Designing an antibody against a bacterial methionine--tRNA ligase

The target is a bacterial methionine--tRNA ligase, the enzyme that attaches methionine to its tRNA. The sequence used here may represent just one domain.

Target sequence: MISMIRELIEKNYIQCQNFDKLDMRVGQIIEAEKVEKSNKLLKIQVDLGFEKKQIVSCIAKSVRPQKLIGKKVIVVANLKPAKLMGIESQGMILACGEQDDDLEIPFIKDKEIGSIVS

The site consists mostly of loops, with a few strand residues. It includes an acidic loop running from E98 to D102, nonpolar residues such as L79, A82, L84 and M92, and a polar stretch from K37 to K40. The binder is an antibody Fv, made of heavy and light variable domains.

Starting design: VH: EVQLVESGGGLVKPGGSLRLSCAASGFIFSTKAMNWVRQAPGKGLEWVGRIGREKKGYPTDYAAPVKGRFTISRDDSKNTLYLQMNSLKSEDTAVYYCTTYRMIMYFIFKPFYWGQGTLVTVSS VL: QSVLTQPPSVSGAPGQRVTISCTGSSSNLGDDDQLYWYQQLPGTAPKLIIYGDNELPSGVPDRFSASKSGPSASLAITGLQAEDEADYYCQSIDIDDDDRMVFGTGTKVTVL

This is the structural model for those sequences.
């Protein structure tokens, strides 16, 4: 019946095909600045090679924008655009941590901009 | 998933003491500030106090009505939050909840998770 | 003085829209302070129905909505149903005080 589907939902499993829906790429940060009137948001311009994206990220308490410029990051490139404090965000930069003042950004060292991440 | 389970409530006489526990699971306990919130019968939600996370040195903060009488502590090795209540008054009669948030959706949102509560009754 | 002000009660007929105001200050309900709403049925723990100013947790019907502007916020319930009769609390976190929880005074919704 639907017993297997219910088990997957209860354990929060996804199938491999669902992961393939993500378009993750190496992007290089070309601009980064704090959002005016926000202590938590950065507005970031990212070059994916085949396009440039504006990303709004909640990493300002953990990372100074100057330290991001030139860095290569992992970008989820196919998220539906959304507005954060009225500013359009066209993707996501991966970060890890448990508190917004103690986040870490995984950086890519030696791969070309636009390279696939999987 | 995040689970918080309060225990240790019961009936106690004015001037007495009681220790509440909150068992936590489903997140990294040592990285989260933890809160106590209470609700007297027929009344609203009232923040009681908090204890900060390990990296901040476990700072505590209390609402004025409980300062000097209540002590919040935690044991990160046991994933347990505590509330020591001394010099109890009838006004302390309430359901006591522990609560904390977890960050979601690009670390933007901070939804709070609550335990079921434990009832403390202070009565002669 | 860390409390958010709500009306003590509001009422509406089934199918109507009701709104609940929540008013704070720039310090406890500022632009970066997130807003929450809880529904509390008699004899139960509070249930989170809004977080992040206007986000609905899974399972919360979309006839609940919220908005925030400056030190003021509002919860709206459209298509009011008998099951919506409950107490409702707003809550903020004060980002300048390490996300300290600040609760509203509570509003009783009565379905006529």
């Amino acid at each position: 019946m639907i017993s297997m589907i219910r088990e997957l939902i209860e354990k929060n499993y996804i199938q491999c095909q669902n992961f393939d829906k993500l378009d993750m790429r190496v992007g290089q940060i070309i601009e980064a600045e704090k959002v005016e009137k926000s202590n938590k948001l950065l507005k970031i311009q990212v070059d994916l090679g085949f396009e440039k994206k504006q990303i709004v990220s909640c990493i300002a308490k953990s990372v100074r924008p100057q330290k991001l410029i030139g860095k290569k990051v992992i970008v989820v490139a196919n998220l539906k655009p959304a507005k954060l404090m009225g500013i359009e965000s066209q993707g996501m930069i991966l970060a890890c941590g448990e508190q917004d003042d103690d986040l870490e950004i995984p950086f890519i060292k030696d791969k070309e901009i636009g390279s696939i991440v999987s | 998933e995040v689970q918080l389970v309060e225990s240790g409530g019961g009936l106690v006489k004015p001037g007495g003491s009681l220790r509440l526990s909150c068992a936590a699971s489903g997140f990294i306990f040592s990285t989260k500030a933890m809160n106590w919130v209470r609700q007297a019968p027929g009344k609203g939600l009232e923040w009681v106090g908090r204890i900060g996370r390990e990296k901040k040195g476990y700072p505590t903060d209390y609402a004025a009505p409980v300062k000097g009488r209540f002590t919040i502590s935690r044991d990160d090795s046991k994933n347990t939050l505590y509330l020591q209540m001394n010099s109890l008054k009838s006004e302390d009669t309430a359901v006591y909840y522990c609560t904390t948030y977890r960050m979601i959706m690009y670390f933007i949102f901070k939804p709070f998770y609550w335990g079921q509560g434990t009832l403390v009754t202070v009565s002669s | 003085q860390s409390v958010l002000t709500q009306p003590p009660s509001v009422s509406g007929a089934p199918g109507q829209r009701v709104t609940i105001s929540c008013t704070g200050s720039s310090s406890n309900l500022g632009d970066d302070d997130q807003l929450y709403w809880y529904q509390q049925l008699p004899g139960t723990a509070p249930k989170l129905i809004i977080y992040g100013d206007n986000e609905l947790p899974s399972g919360v019907p979309d006839r609940f909505s919220a908005s925030k502007s400056g030190p003021s916020a509002s919860l709206a319930i459209t298509g009011l149903q008998a099951e919506d009769e409950a107490d409702y609390y707003c809550q903020s976190i004060d980002i300048d005080d390490d996300d300290r929880m600040v609760f509203g005074t509570g509003t009783k919704v009565t379905v006529l």

Antibody residues carry the prefix H: or L: for the heavy or light chain, and target residues have none. Numbering runs sequentially along each chain and follows no antibody scheme. Every structure and binding outcome here is computed, and nothing has been measured. Each candidate is compared with the parent sequence, the best design up to that point.

What happens with H:R53K, in CDR-H2, where the arginine rests against Q99 and forms a salt bridge with D101? Predicted affinity is lower, and the parent stays. The candidate has no reliable modelled pose, so its contacts are unknown. Lysine keeps the positive charge, which suggests that arginine's reach or its flat, hydrogen-bonding guanidinium group also matters.

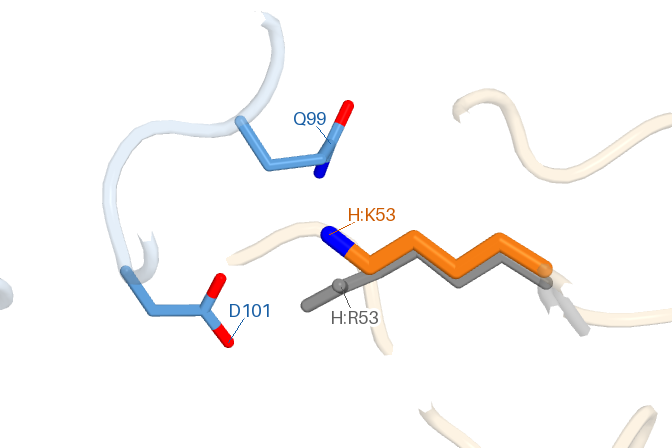
H:R53K is laid onto the parent's pose near Q99 and D101, with the old side chain gray, the new one orange and target residues blue. In every panel, a dashed line is a polar contact in that particular model; the text follows the consensus of the predictions, so the two can differ.

How does H:R53H fare in place of the same arginine beside Q99 and D101? It has far lower predicted affinity and is dropped. Again the pose is uncertain. Histidine is shorter and mostly uncharged at neutral pH, so it probably gives up both reach and attraction to D101, whereas lysine retains the charge.

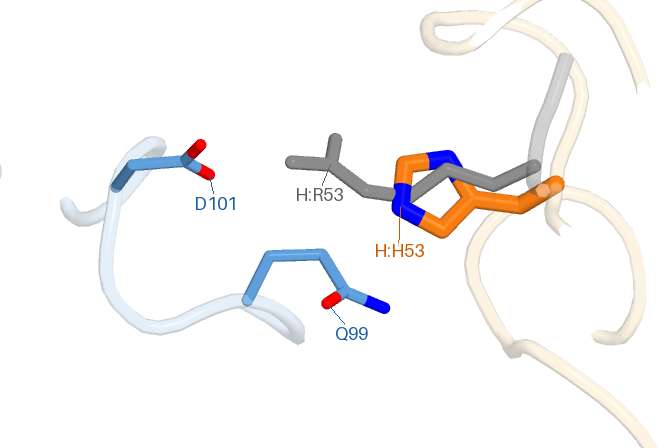
H:R53H is shown with target residues Q99 and D101.

What follows from H:Y106R + L:Q34E, when the CDR-H3 tyrosine lies against L79 and M92 and the CDR-L1 glutamine only grazes K40? Predicted affinity is higher, and both replacements enter the parent sequence. H:R106 keeps the contact with M92, L:E34 has no lasting target contact, and L:D32 now leans on K40. Arginine's long stem may stand in for the ring against methionine, but the contacts do not clearly explain the gain or assign it to either replacement.

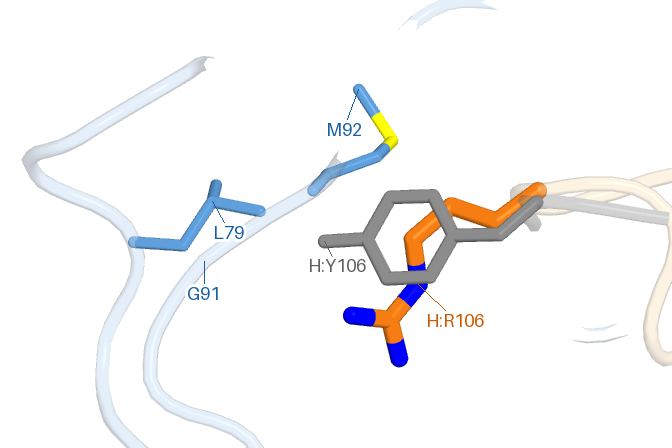
H:Y106R is shown with target residues L79, G91 and M92.

What is the effect of H:I28L + H:I108V, where the CDR-H1 isoleucine touches E98 and the CDR-H3 isoleucine sits against C58 and L84? Predicted affinity is about the same, so the parent is kept. H:L28 still meets E98, while the shorter H:V108 holds on to C58 but no longer reaches L84. Both replacements preserve nonpolar character, which may be why the pair is tolerated.

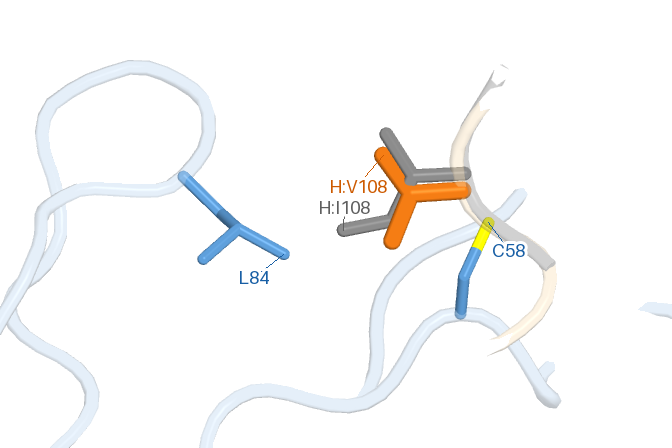
H:I108V is shown with target residues C58 and L84.

What about H:Y101H + H:M103K in CDR-H3, where the tyrosine touches and hydrogen-bonds to Q99 and the methionine lies along Q99 and D100? This pair leaves predicted affinity far lower and is discarded. No dependable pose emerges. Histidine may be too short to reproduce the tyrosine's bond, or lysine may pack poorly where methionine did, despite the acids nearby. The two effects cannot be separated.

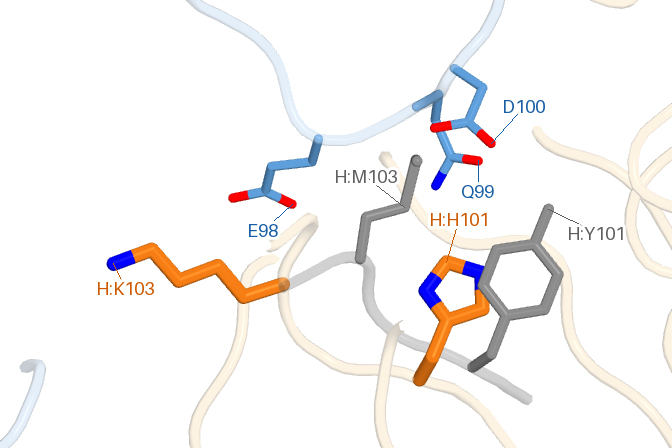
H:M103K and H:Y101H are shown with target residues E98, Q99 and D100.

How does the design respond to H:I108R + L:D99N, given that the isoleucine contacts C58 and L84 and the CDR-L3 aspartate sits near the like-charged D100? The result is higher predicted affinity, and both replacements carry forward. H:R108 lies against C58 and L103 and hydrogen-bonds to the backbone of A95 and G97, while L:N99 hydrogen-bonds to D100. Arginine can both pack and donate bonds to backbone oxygens, and asparagine removes a likely repulsion, so either could help.

The pose also moves. H:T31 gains a backbone hydrogen bond to Q99, H:R53 a salt bridge with D102, and H:R106 a contact with L79. Meanwhile E98 loses its packing with H:I28 and H:T31 and its backbone bond with H:K32.

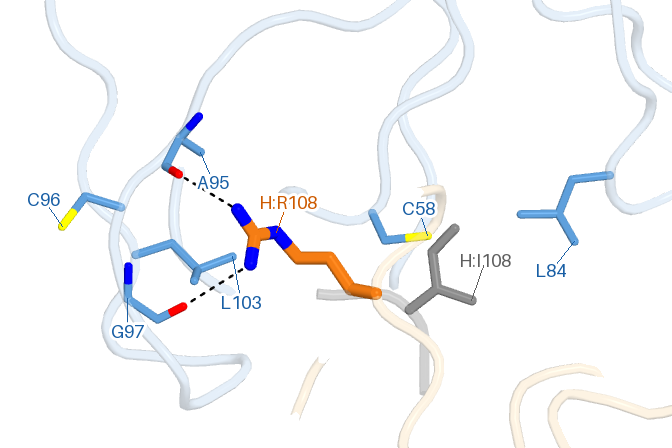
H:I108R is shown with target residues C58, L84, A95, C96, G97 and L103.

What comes of H:T31G + H:M103L, where the CDR-H1 threonine bonds through its backbone to Q99 and the methionine now spans E98, Q99 and D100? Predicted affinity is lower, and neither replacement is kept. H:L103 covers the same residues, but H:G31 only brushes E98 and Q99. In a shifted pose, H:I28 returns to E98, and H:K32 trades its E98 salt bridge for hydrogen bonds to the E98 backbone and Q99. H:R106 loses the bonds it had been making to the backbone of K80 and S89. Glycine may loosen CDR-H1, although this pair alone cannot establish that.

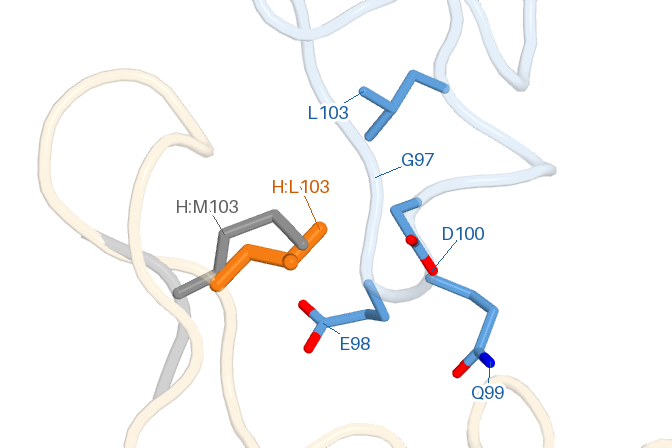
H:M103L is shown with target residues G97, E98, Q99, D100 and L103.

Where does H:M103A + H:F107H lead, with the methionine along E98 to D100 and the CDR-H3 phenylalanine currently against A82, L84 and S89? Far lower predicted affinity rules this candidate out. Its placement on the target is uncertain. Alanine removes most of one side chain, and histidine offers a smaller, more polar ring to a largely nonpolar patch, so lost packing at either position is a plausible cause.

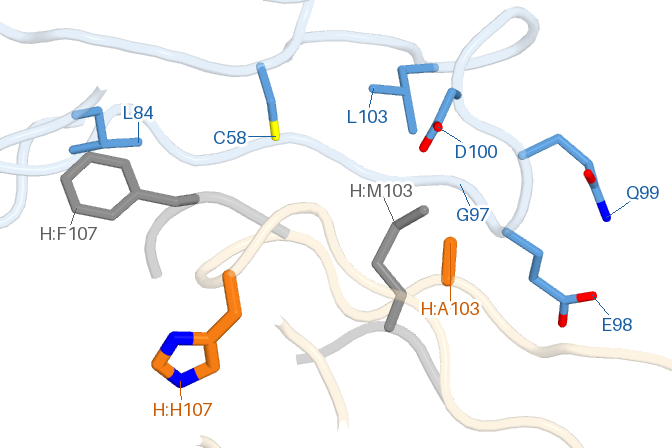
H:F107H and H:M103A are shown with target residues C58, L84, G97, E98, Q99, D100 and L103.

What does H:M105G + L:L35V do, when the CDR-H3 methionine rests on M92 and the CDR-L1 leucine has no steady target contact? Here predicted affinity is higher, and the candidate becomes the parent. H:G105 hardly touches M92, and L:V35 still makes no stable contact. Elsewhere H:R102 gains a salt bridge with E98, and H:R108 leaves C58. Glycine might let CDR-H3 settle differently, but valine could also act indirectly, so the credit stays with the pair.

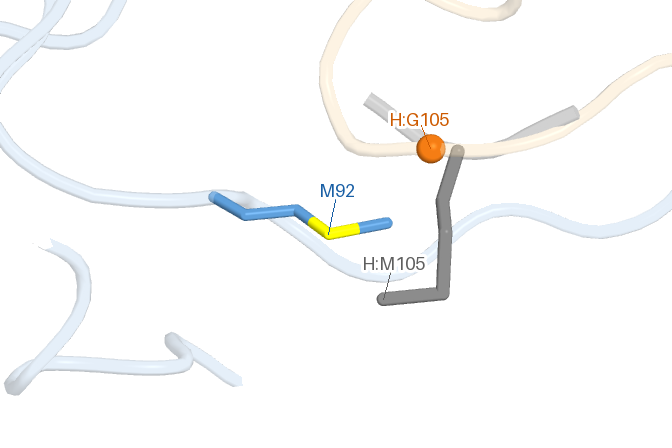
H:M105G is shown with target residue M92.

How does H:F107A + L:D31S compare, given that the phenylalanine covers V56, A82, L84 and S89 and the CDR-L1 aspartate touches M85? Predicted affinity is far lower, so the parent stands. The binder repositions, putting H:A107 and H:K110 against D100, while L:S31 hydrogen-bonds to the backbone of K37. H:R106 moves to L94 and A95, giving up L79 and its bonds to the K80 and S89 backbone. Losing a large nonpolar anchor would fit both candidates that replace H:F107, though each contains another replacement.

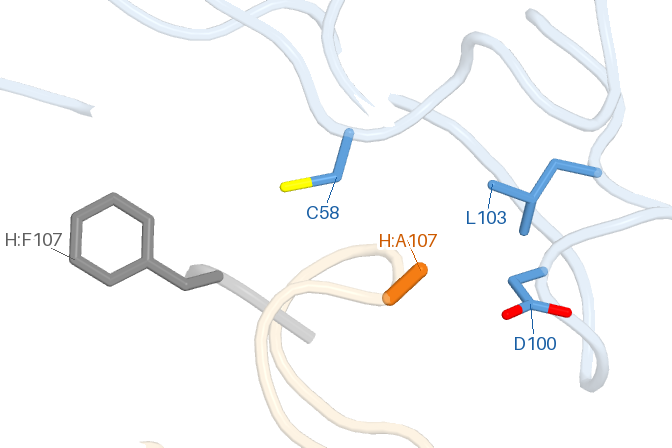
H:F107A is shown with target residues C58, D100 and L103, with the parent laid onto the new pose.

What results from H:M103R + H:F109L, where the methionine follows E98 to D100 and this CDR-H3 phenylalanine touches L84? The pair gives far lower predicted affinity and is set aside. There is no trustworthy pose to inspect. As with lysine, a positive charge at H:103 may be a poor substitute for nonpolar packing, but the smaller leucine at H:109 could also be responsible.

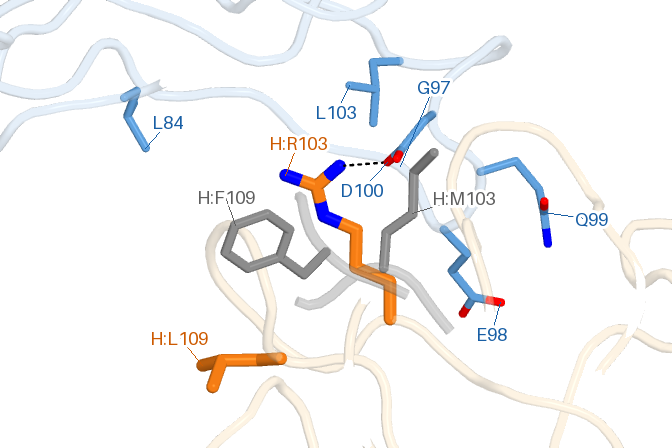
H:M103R and H:F109L are shown with target residues L84, G97, E98, Q99, D100 and L103.

What does H:M103L do by itself, replacing the methionine that lies along E98, Q99 and D100? Predicted affinity is higher, and leucine joins the parent sequence. H:L103 packs against E98 and Q99, while H:K110 now presses on D100 and H:R108 gains a hydrogen bond to the backbone of I93. Leucine keeps the nonpolar bulk in a shorter, less flexible form, which may let its neighbors fit better. This points to H:T31G as the likelier liability in the earlier pair, although the parent has changed since then.

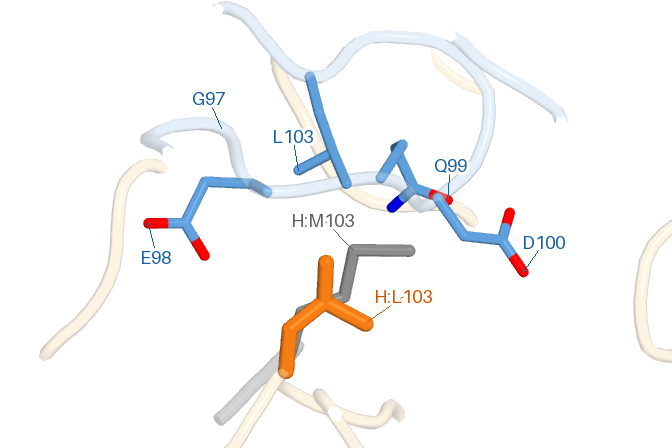
H:M103L is shown with target residues G97, E98, Q99, D100 and L103.

What happens with H:K32V + H:A33R in CDR-H1, where the lysine holds E98 through packing, a salt bridge and a bond to its backbone, and the alanine just reaches Q99? This candidate has lower predicted affinity and is not adopted. H:V32 only skims E98 and Q99, while H:R33 hydrogen-bonds to Q99 and forms a salt bridge with D101. H:R53 picks up a salt bridge with D102, but H:K56 loses its own with D101, and H:T31 loses its bond to Q99. The new arginine may simply displace an existing partner of D101 without making up for the lost hold on E98.

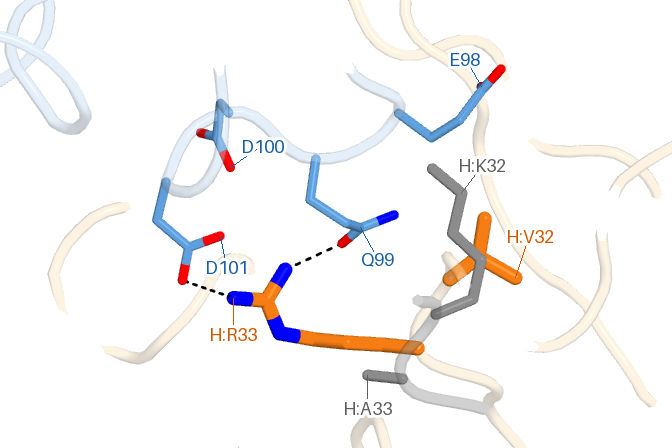
H:K32V and H:A33R are shown with target residues E98, Q99, D100 and D101.

How does H:Y101N + H:R108G fare, when the tyrosine hydrogen-bonds to Q99 and the arginine bonds to the I93 backbone while lying against A95 and L103? Predicted affinity is far lower, and the parent remains. H:N101 makes no lasting contact, and H:G108 merely grazes C58. As the pose changes, L:E34 gains a salt bridge with K40, but H:R106 loses its bond to the S89 backbone and H:K110 its packing on D100. Both new residues are probably too small to do their predecessors' work, and their shares of the loss are unknown.

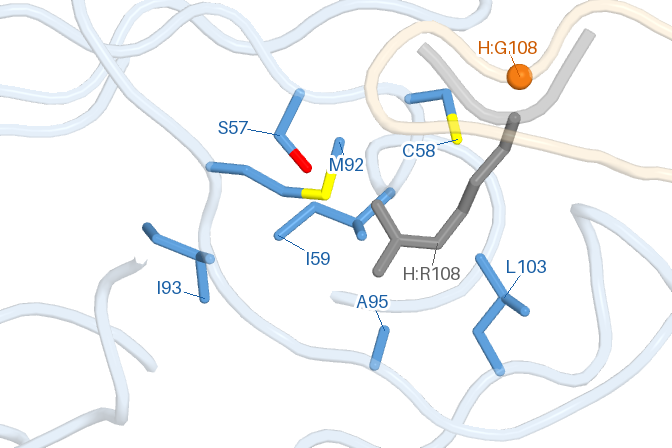
H:R108G is shown with target residues S57, C58, I59, M92, I93, A95 and L103.

The best design overall carries H:M103L + H:M105G + H:Y106R + H:I108R + L:Q34E + L:L35V + L:D99N. Its predicted affinity is far higher than that of the starting design, and its interface is modelled with confidence.

Final design: VH: EVQLVESGGGLVKPGGSLRLSCAASGFIFSTKAMNWVRQAPGKGLEWVGRIGREKKGYPTDYAAPVKGRFTISRDDSKNTLYLQMNSLKSEDTAVYYCTTYRLIGRFRFKPFYWGQGTLVTVSS VL: QSVLTQPPSVSGAPGQRVTISCTGSSSNLGDDDEVYWYQQLPGTAPKLIIYGDNELPSGVPDRFSASKSGPSASLAITGLQAEDEADYYCQSIDIDDDNRMVFGTGTKVTVL

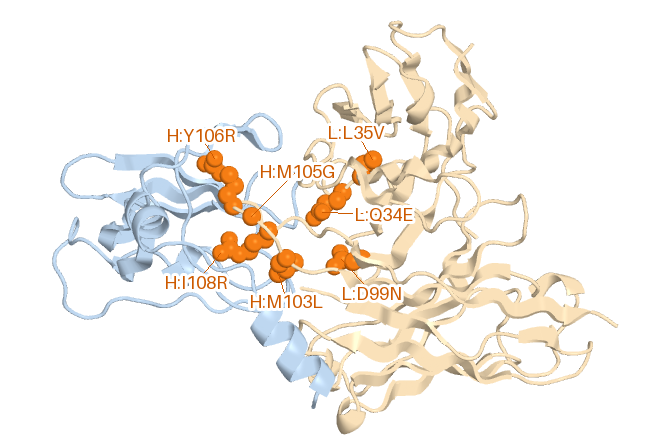
The whole final complex is shown with the target in pale blue, the binder in pale orange and the side chains that differ from the start as orange spheres.

The predictions favor a binder that surrounds the target's acidic loop with well-placed positive charges: H:K32 and H:R102 at E98, H:K110 at D100, H:R53 and H:K56 at D101, and H:K55 at D102. Along the same loop they favor H:T31 and H:Y101 bonding to Q99, and a medium-sized nonpolar leucine at H:103. A neutral amide at L:99 appears compatible with nearby D100.

On the neighboring surface, the favored designs keep phenylalanines at H:107 and H:109 against L84 and use arginines at H:106 and H:108, which combine packing with hydrogen bonds to the target's backbone. The light chain adds L:D31 at M85, L:D32 along S38 to K40, and L:I95 at K40 and K61.

The predictions argue against lysine or histidine at H:53. Less directly, because the evidence comes from paired replacements, they also disfavor shrinking H:Y101 or H:F107, glycine at H:31 or H:108, alanine or a positive charge at H:103, and trading H:K32 for an arginine next door. Positive charge appears to suit this target where the side chain also has the reach and shape to meet its partner.